Antibody design against a HTH merR-type domain protein from Omnitrophica: a swap-by-swap walkthrough

The target was a HTH merR-type domain-containing protein from an Omnitrophica bacterium: MNSKEEKIYKIKDIAQELGVSIQTVKNYENLGILPKAKRDEKGWRYYTQEDLIKIKALYKEEIKRI

The starting binder was an antibody Fv, heavy chain then light chain: VH: QVQLVQSGAEVKKPGSSVKVSCKASGGSVSLPAFSWVRQAPGQGLEWMGWIIRINDRANYAQKFQGRVIITADESSNTAYMELNSLKSEDTAVYYCAKVYFYVDPENDGGITLTLEIWGQGTMVTVSS VL: DIVLTQTPLSLPVSLGDQASISCRSSQSSLYSGLYNNFHWYLQKPGQSPKLLIYKVSSRASGVPDRFSGSGSGTDFTLKISRVEAEDLGVYFCSQVGQGLRITFGAGTKLELK

Modelled complex:
């Protein structure tokens, strides 16, 4: 094992990164344009840095803002 | 500028399958979203489904559920549409198109999509 | 399932005429998480379709200002203020529904008299 503990992000962090509400991030997940979040044992959404990179890439490349 | 080039025309027998490819080139096309639309001779456009590469999630029109498989290969920037159990009414031109999503931050991230860039179409003829 | 009803199905014109194409949706254009989900495509003879108008009224890149889209609720209209020869072809309305599913109208053929 060659990495330090990876930073864990919450849905609030994703919402902030995309500039939308938390509910909108959930709606995007339900529509299938964002991947389903990973869930911890308590059922709370969490994201790895890899997840954040993928979400930012999608937002930059495939989603246009008006 | 993104361009979409599709595989060549095919002639198939009823009950067989066809797999059409759509290669994206030009611009920044690292993880594109693709849609497939068909058009029977003399008829209108019929949406089949779309895929987004970030999670390989495909969404299909109800008419094609269970018969269509839409996939993509990141390494080749190529999307595929496979239609199984072909019937004569599946004779059509099959188009791929790049999906573009539009978000409105002023409406709490409201979203829509368009099919802005289209491939040249692939004629698939199903005859006995 | 959304049903889009275009009228007319055939629209014969002379060059320079105004043209108007209507599209009625079986469902409102607004859904939870969806916004301005109504679009128009043009397919010229022998060509692939192309995006013409998106989000009800926004012209796609390179589309001249003689094209205008309008509408709300279930009723949408595409107008061409002065038809030119390059405008001939089949116009399709389109709506994005729940689950980001796409519906097309049957098409309106704009053709010379």
């Amino acid at each position: 094992m060659n990495s330090k503990e990876e930073k864990i992000y919450k849905i609030k962090d994703i919402a902030q990164e995309l500039g939308v509400s938390i509910q909108t991030v959930k709606n995007y997940e339900n529509l299938g344009i964002l991947p389903k979040a990973k869930r911890d044992e308590k059922g709370w959404r969490y994201y790895t840095q890899e997840d954040l990179i993928k979400i930012k890439a999608l937002y930059k490349e495939e989603i246009k803002r008006i | 500028q993104v361009q979409l080039v599709q595989s060549g025309a095919e002639v198939k027998k009823p009950g067989s399958s066809v797999k059409v490819s759509c290669k994206a080139s030009g611009g920044s096309v690292s993880l594109p979203a693709f849609s497939w639309v068909r058009q029977a001779p003399g008829q209108g456009l019929e949406w089949m489904g779309w895929i987004i590469r970030i999670n390989d999630r495909a969404n299909y029109a109800q008419k094609f559920q269970g018969r269509v498989i839409i996939t993509a290969d990141e390494s080749s920037n190529t999307a595929y549409m496979e239609l199984n159990s072909l019937k004569s009414e599946d004779t059509a031109v099959y188009y791929c198109a790049k999906v573009y999503f539009y978000v409105d931050p002023e409406n709490d991230g409201g979203i829509t999509l368009t099919l802005e860039i289209w491939g040249q179409g692939t004629m698939v003829t199903v005859s006995s | 399932d959304i049903v889009l009803t275009q009228t007319p199905l055939s629209l014969p014109v002379s060059l320079g005429d105004q043209a108007s194409i209507s599209c009625r949706s079986s469902q409102s254009s607004l859904y939870s998480g969806l916004y301005n989900n109504f679009h128009w495509y043009l397919q010229k003879p022998g060509q692939s379709p192309k995006l013409l108008i998106y989000k009800v009224s926004s012209r796609a890149s390179g589309v001249p200002d003689r094209f205008s889209g309008s509408g709300s609720g279930t009723d949408f209209t595409l107008k061409i203020s002065r038809v030119e020869a390059e405008d001939l072809g089949v116009y399709f309305c389109s709506q994005v529904g729940q689950g980001l599913r796409i519906t097309f109208g049957a098409g309106t053929k704009l053709e010379l008299k």

The poses came from structure prediction, and every verdict on binding rests on a computed judgment of the interface; nothing here was measured. Numbering runs straight along each chain, not by an antibody scheme.

The site on the target mixed greasy and charged surface. Y28, L31, I33, L34, P35, L58, I63 and I66 offered hydrophobic contact, while K54, E61, E62, K64 and R65 brought charge. In the starting pose, heavy-chain CDR3 covered most of this, with heavy-chain CDR2 near P35 and L58 and the light chain near L31 and I66. Each design below was made from the best one so far, called the template.

The first design carried three swaps in heavy-chain CDR3: V to N at position 99, F to N at position 101 and I to M at position 111. V99 only grazed target E62. F101 packed against target I33, E62 and I63 and paired backbone to backbone with E62 and K64, while I111 sat on Y28 and I33. The trio was predicted to diminish binding, so the template was unchanged. The new pose was too uncertain to read contacts from. One plausible reason is that polar N101 was a poor match for I33 and I63, but the three swaps can't be separated.

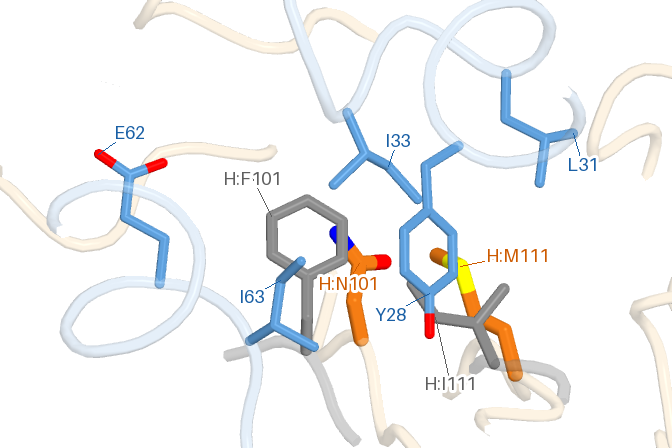
Heavy-chain swaps F to N at position 101 and I to M at position 111, old side chains gray, new ones orange, and target Y28, L31, I33, E62 and I63 blue. Each close-up shows one of several predicted models, with close polar atoms joined by dashes; the text goes by what most predictions agree on, which may be fewer bonds.

Next came S to E at position 28 in heavy-chain CDR1, I to T at position 54 in CDR2 and K to R at position 98 in CDR3. S28 hydrogen-bonded to target E61, I54 packed on P35, K54 and L58, and K98 formed a salt bridge with E62. Predicted binding came out about level, and the template stayed put. R98 kept the salt bridge, as expected from its matching positive charge, whereas E28 and T54 held no lasting contact. Why those losses cost so little isn't clear from the contacts.

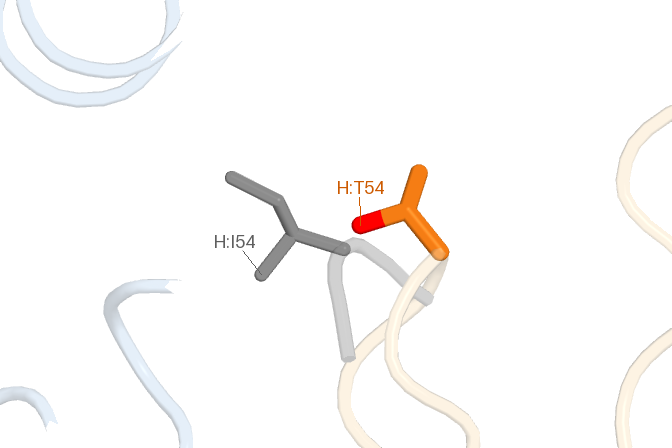
Heavy-chain swap I to T at position 54, with the old binder laid onto the new pose and no target residue close enough to be drawn.

A single swap followed: P to N at position 32 in heavy-chain CDR1, where the proline lightly brushed target E62. This one was predicted to stabilize the complex, and it became the new template. N32 now packed on E62. A polar side chain probably suits that acidic neighbor better than proline does, and with only one swap made, the predicted gain belongs to it.

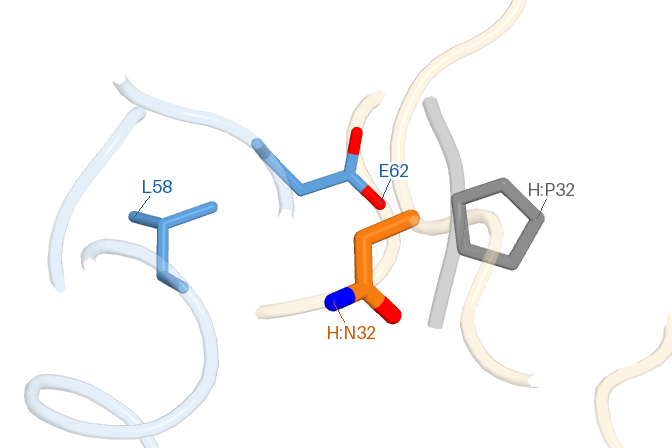
Heavy-chain swap P to N at position 32, with target L58 and E62.

The next design combined Y to W at position 100 and F to V at position 101, both in heavy-chain CDR3, with G to K at position 99 in light-chain CDR3. Y100 packed on target K64, F101 covered I33 and I63 while its backbone paired with E62 and K64, and light-chain G99 just reached L31. The combination was predicted to destabilize the complex and was dropped. No trustworthy new contacts could be read. V101 is smaller than phenylalanine and may have covered I33 and I63 less well, though any of the three could be to blame.

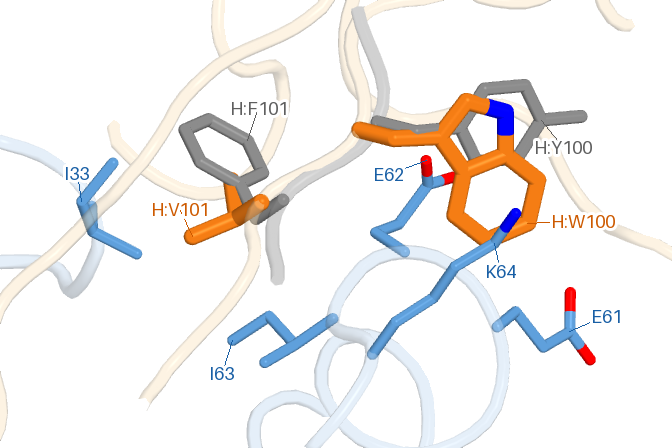
Heavy-chain swaps Y to W at position 100 and F to V at position 101, with target I33, E61, E62, I63 and K64.

Then D to P at position 108 in heavy-chain CDR3 was tried alone. The D108 side chain hydrogen-bonded to target S21 and T24, and its backbone also bonded to T24. Predicted binding hardly moved, so the template was kept. P108 merely skimmed T24, and neighboring G109 lost its backbone hydrogen bond to Y28. Proline can't replace the aspartate's side-chain hydrogen bonds, so those bonds apparently counted for little in the prediction.

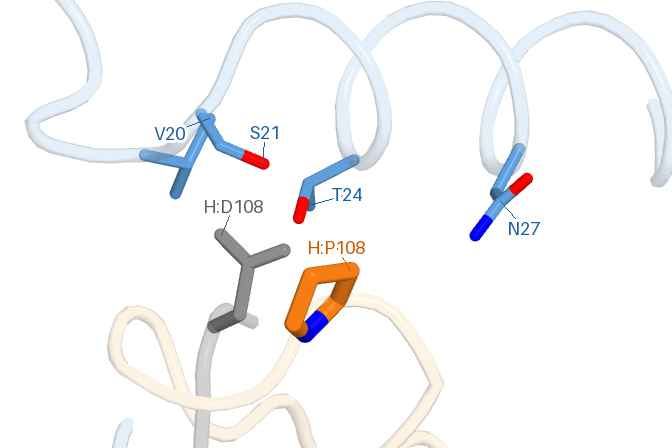
Heavy-chain swap D to P at position 108, with target V20, S21, T24 and N27.

Another lone swap put D in place of Y at position 102, again in heavy-chain CDR3. The tyrosine packed on target K64, and in the starting pose on I66 as well. The change was predicted to diminish binding, and the template survived. The model did not settle on a reliable placement. Opposite charge should have suited K64, so the likelier problem is a charged group beside hydrophobic I66.

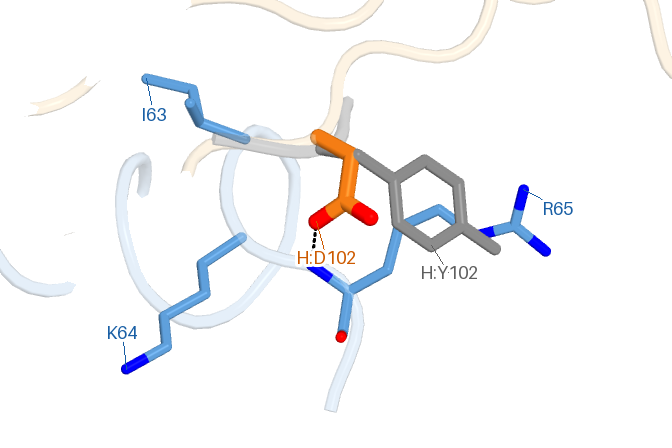
Heavy-chain swap Y to D at position 102, with target I63, K64 and R65.

Three scattered swaps came next: N to I at position 59 in heavy-chain CDR2, D to E at position 104 in heavy-chain CDR3 and L to F at position 100 in light-chain CDR3. N59 scarcely met target L31, D104 packed on I66, and light-chain L100 packed on L31 and I33. Together they were predicted to destabilize the complex, so none was carried forward. With no dependable pose for the new side chains, the contacts don't say which swap did the harm.

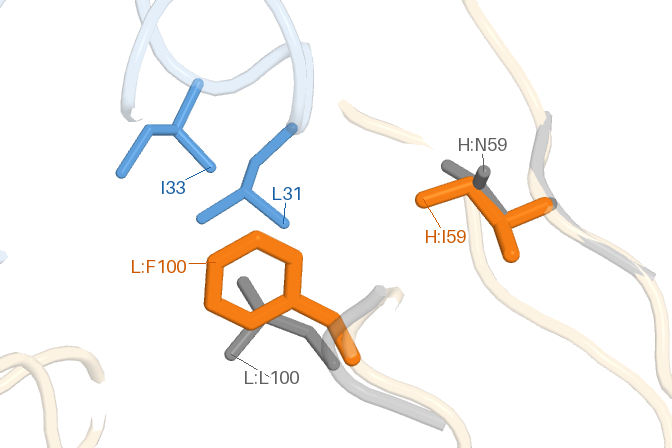
Light-chain swap L to F at position 100 and heavy-chain swap N to I at position 59, the variant laid onto the earlier design's pose, with target L31 and I33.

The following design joined N to L at position 55 in heavy-chain CDR2 with V to T at position 103 and D to P at position 108 in CDR3. The N55 side chain hydrogen-bonded to the backbone of target G32 and packed on P35. V103 packed on Y28 and I63 and paired backbone to backbone with K64 and I66, and D108 held its bonds to S21 and T24. The set was predicted to boost binding and became the template. L55 spread over I33, L34, P35 and L58, T103 kept Y28 and the K64 pairing, and light-chain L34 gained L31. The G109 bond to Y28 was lost. Leucine's fit to a greasy patch is a reasonable explanation, but only D108P had been tested alone, with little effect, so credit stays shared.

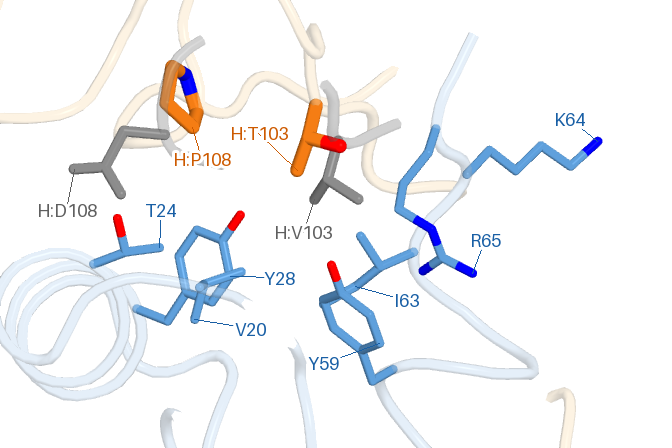
Heavy-chain swaps V to T at position 103 and D to P at position 108, with target V20, T24, Y28, Y59, I63, K64 and R65.

Two heavy-chain CDR3 swaps came after that: Y to E at position 100 and G to T at position 109. Y100 packed on target K64, and G109 sat lightly against T24, N27 and Y28. The pair was predicted to destabilize the complex severely, so the template held. The altered loop could not be placed with confidence. E100 might have paired with K64, but E61 and E62 are also close, and repulsion between like charges may have dominated; T109's share is unknown.

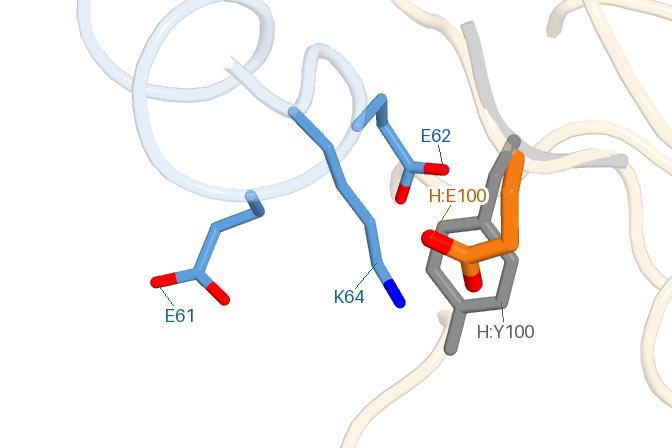
Heavy-chain swap Y to E at position 100, the variant laid onto the earlier design's pose, with target E61, E62 and K64.

Staying in heavy-chain CDR3, the next design had T to V at position 103, G to S at position 109 and G to L at position 110. T103 packed on target Y28 and paired with the K64 backbone, G109 lay near T24, N27 and Y28, and G110 touched Y28 faintly. The predicted change was negligible, and the template remained. V103 packed on Y28 and I63 but lost the backbone pairing, S109 packed on T24, and L110 found no stable partner. P108 picked up V20 as E116 let go of its salt bridge with K64. Gains and losses probably offset each other.

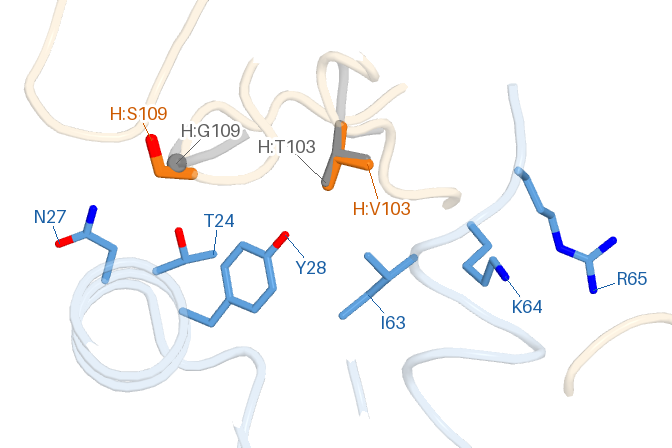
Heavy-chain swaps T to V at position 103 and G to S at position 109, with target T24, N27, Y28, I63, K64 and R65.

Y to R at position 100 and Y to N at position 102, both in heavy-chain CDR3, were then paired with G to E at position 33 in light-chain CDR1. Y100 packed on target K64, Y102 on K64 and I66, and light-chain G33 came close to L31. Binding was predicted to be essentially unchanged, leaving the template as it was. R100 kept only a weak touch on E62, N102 held I66 but not K64, and light-chain E33 packed on N27 and L31. F101 lost its backbone pairing with K64, and E116 lost its salt bridge there. The new light-chain contacts may have compensated, but the mixture can't show it.

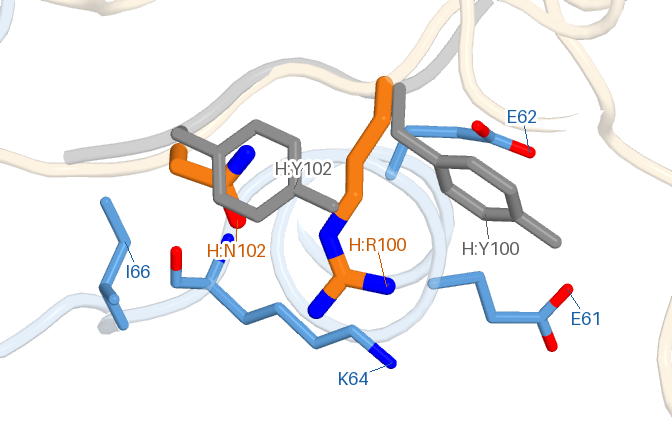
Heavy-chain swaps Y to R at position 100 and Y to N at position 102, with target E61, E62, K64 and I66.

A single light-chain CDR3 swap was next, L to Y at position 100, where the leucine packed on target L31. It was predicted to diminish binding drastically, and the template was retained. Y100 did pack on both L31 and I33, yet light-chain L34 lost L31, and heavy-chain S30 lost its packing and hydrogen bond with E61. The tyrosine's polar hydroxyl may fit poorly in this greasy spot, though the contacts alone hardly explain so large a drop.

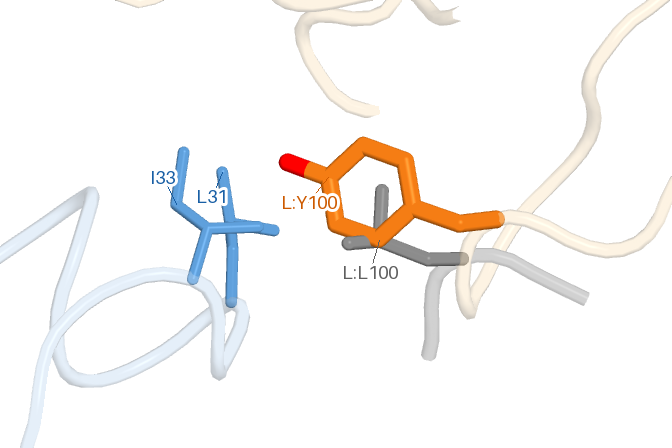
Light-chain swap L to Y at position 100, with target L31 and I33.

The next trio was P to V at position 105 in heavy-chain CDR3, T to V at position 114 in the same loop and R to L at position 101 in light-chain CDR3. P105 just met target I66; the other two had no steady contact with the target. Together they were predicted to boost binding, and all three entered the template. V105 now packed on I66, and Y100 added packing on E62, while V114 and light-chain L101 still touched nothing consistently. Valine against isoleucine is a sensible hydrophobic match, but indirect help from the other two can't be excluded.

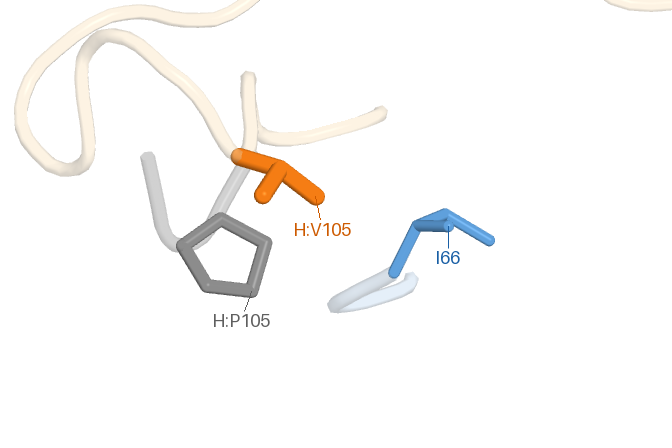
Heavy-chain swap P to V at position 105, with target I66.

Heavy-chain CDR2 then took L to W at position 55 and R to P at position 57. L55 packed on target I33, L34, P35 and L58, while the R57 side chain hydrogen-bonded to the backbone of G32 and L34 and packed on G32. Predicted binding was roughly equal, so the template stood. W55 covered L34, P35, K54, I55 and L58 and bonded to the I33 backbone, but P57 had no stable contact. Elsewhere, heavy-chain I52 gained L58, T103 a backbone pairing with I66 and V105 packing on R65; heavy-chain I54 lost L58 and light-chain L34 lost L31. The large aromatic W55 may have made up for the missing arginine.

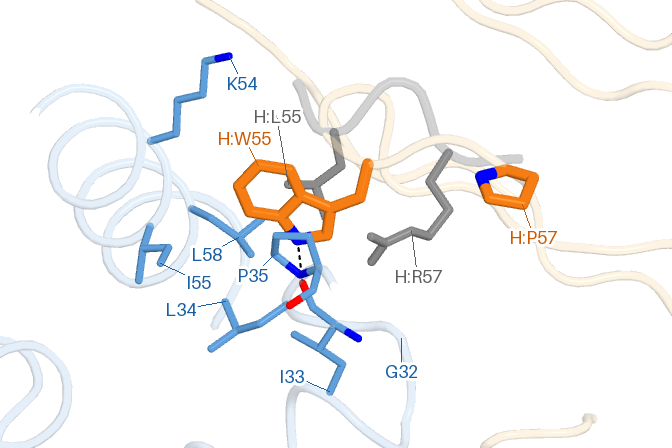
Heavy-chain swaps L to W at position 55 and R to P at position 57, with target G32, I33, L34, P35, K54, I55 and L58.

Back in heavy-chain CDR3, Y to F at position 100 was coupled with T to A at position 103. Y100 packed on target E62 and K64, and T103 paired with the K64 backbone. The outcome was a predicted tie, and the template was not replaced. F100 had no firm contact in this pose, while A103 kept its pairing, which needs no particular side chain. I111 gained L31, but V105 lost I66, E116 lost its salt bridge with K64 and light-chain L100 lost L31. On contacts alone a drop would have seemed likelier, so the tie is unexplained.

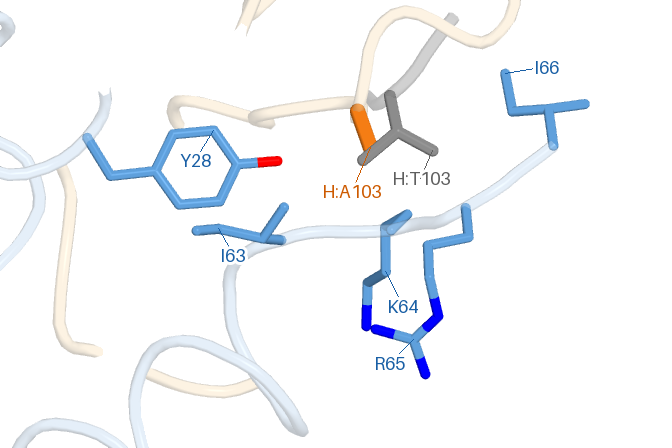
Heavy-chain swap T to A at position 103, with target Y28, I63, K64, R65 and I66.

Light-chain position 100 was revisited with L to F alone, the leucine again packing on target L31. Predicted binding stayed about where it was, and the template kept its leucine. F100 packed on L31 and I33, T103 gained a backbone pairing with I66, V105 reached R65, and the P108 backbone bonded to Y28. Unlike tyrosine, phenylalanine has no hydroxyl, which may be why it was tolerated here.

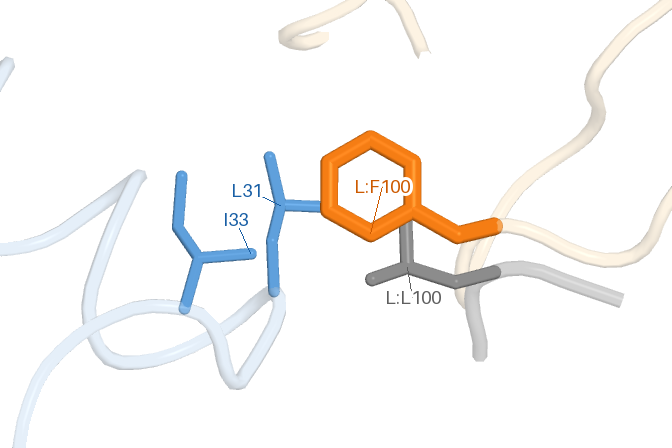
Light-chain swap L to F at position 100, with target L31 and I33.

The next design again had Y to F at position 100, this time with E to P at position 116, both in heavy-chain CDR3. Y100 packed on target E62 and K64, and E116 formed a salt bridge with K64. The pair was predicted to stabilize the complex and was taken into the template. F100 kept both contacts, and P116 made none. T103 gained a backbone pairing with I66, V105 packed on R65 and P108 on V20, while I52 lost I33. Packing at position 100 evidently didn't need the hydroxyl, but the contacts don't show which swap produced the gain.

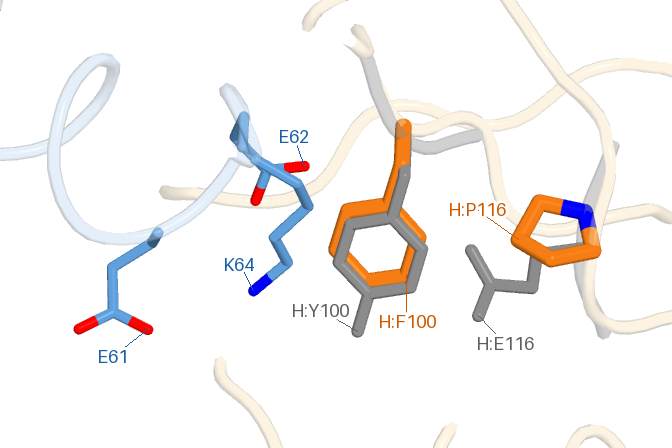
Heavy-chain swaps Y to F at position 100 and E to P at position 116, with target E61, E62 and K64.

The last design made three heavy-chain swaps: I to R at position 52 and L to F at position 55 in CDR2, and F to L at position 100 in CDR3. I52 lay lightly against target G32, I33 and L58, L55 covered I33, L34, P35 and L58, and F100 packed on E62 and K64. The set was predicted to destabilize the complex heavily and was rejected. The R52 side chain hydrogen-bonded to the I33 backbone, but F55 kept only L34 and P35, and L100 barely met E62. R57 lost its bond to G32, F101 its packing on E62 and G109 its backbone bond to N27. A charged arginine near I33 and L58 is one suspect, with the blame still shared.

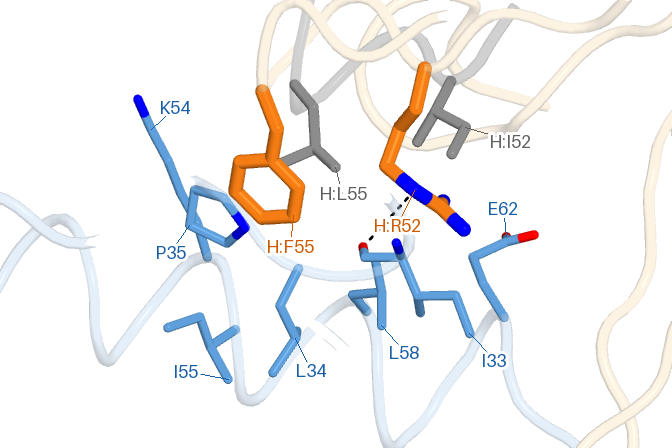
Heavy-chain swaps L to F at position 55 and I to R at position 52, with target I33, L34, P35, K54, I55, L58 and E62.

The overall best was therefore the template with F100 and P116, predicted to bind far better than the starting antibody, though the modelled interface earns only moderate confidence: VH: QVQLVQSGAEVKKPGSSVKVSCKASGGSVSLNAFSWVRQAPGQGLEWMGWIIRILDRANYAQKFQGRVIITADESSNTAYMELNSLKSEDTAVYYCAKVFFYTDVENPGGITLVLPIWGQGTMVTVSS VL: DIVLTQTPLSLPVSLGDQASISCRSSQSSLYSGLYNNFHWYLQKPGQSPKLLIYKVSSRASGVPDRFSGSGSGTDFTLKISRVEAEDLGVYFCSQVGQGLLITFGAGTKLELK

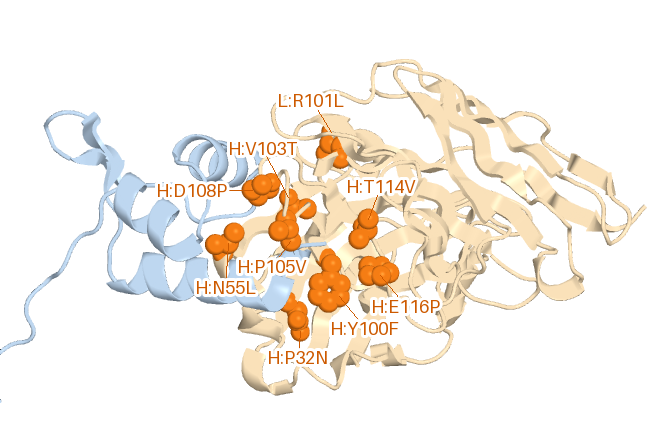
The whole final complex, target pale blue and binder pale orange, with side chains that differ from the start shown as orange spheres.

What this target seems to want, as far as the predictions go, is a heavy-chain CDR3 laid along I63 to I66 with hydrophobic support on either side. They favor keeping F101, which packs on I33, E62 and I63 while its backbone pairs with E62 and K64; both designs that replaced it fared worse, though always with other swaps. At heavy-chain position 100 they favor an aromatic without charge, with F in the best design. Results there depended on company: W, E and L all appeared in losing mixtures, while R appeared in a neutral one. At position 102, keep Y and avoid D, the clearer warning because it was tested alone; N was tolerated in a mixture.

Around I33, L34, P35 and L58, the predictions favor a greasy side chain at heavy-chain position 55. L sits in the best design and W held level, but F came in a losing set. R57 adds side-chain bonds to the backbone of G32 and L34, though losing it alongside L55W was tolerated. Near I66 and R65, V105 looks useful, with its credit shared. At light-chain position 100, facing L31 and I33, choose L; F was neutral alone but part of an earlier losing set, and Y was strongly disfavored alone.

For the acidic edge, N32 has the cleanest support of any swap, and a positive charge at heavy-chain position 98 can pair with E62. Not every polar contact deserves protection: D108 could become P with little predicted cost, and the E116 salt bridge was absent from the best design. Above all, the predictions advise against putting acidic groups beside E61 and E62, or charge against the greasy patches, merely to gain one more hydrogen bond.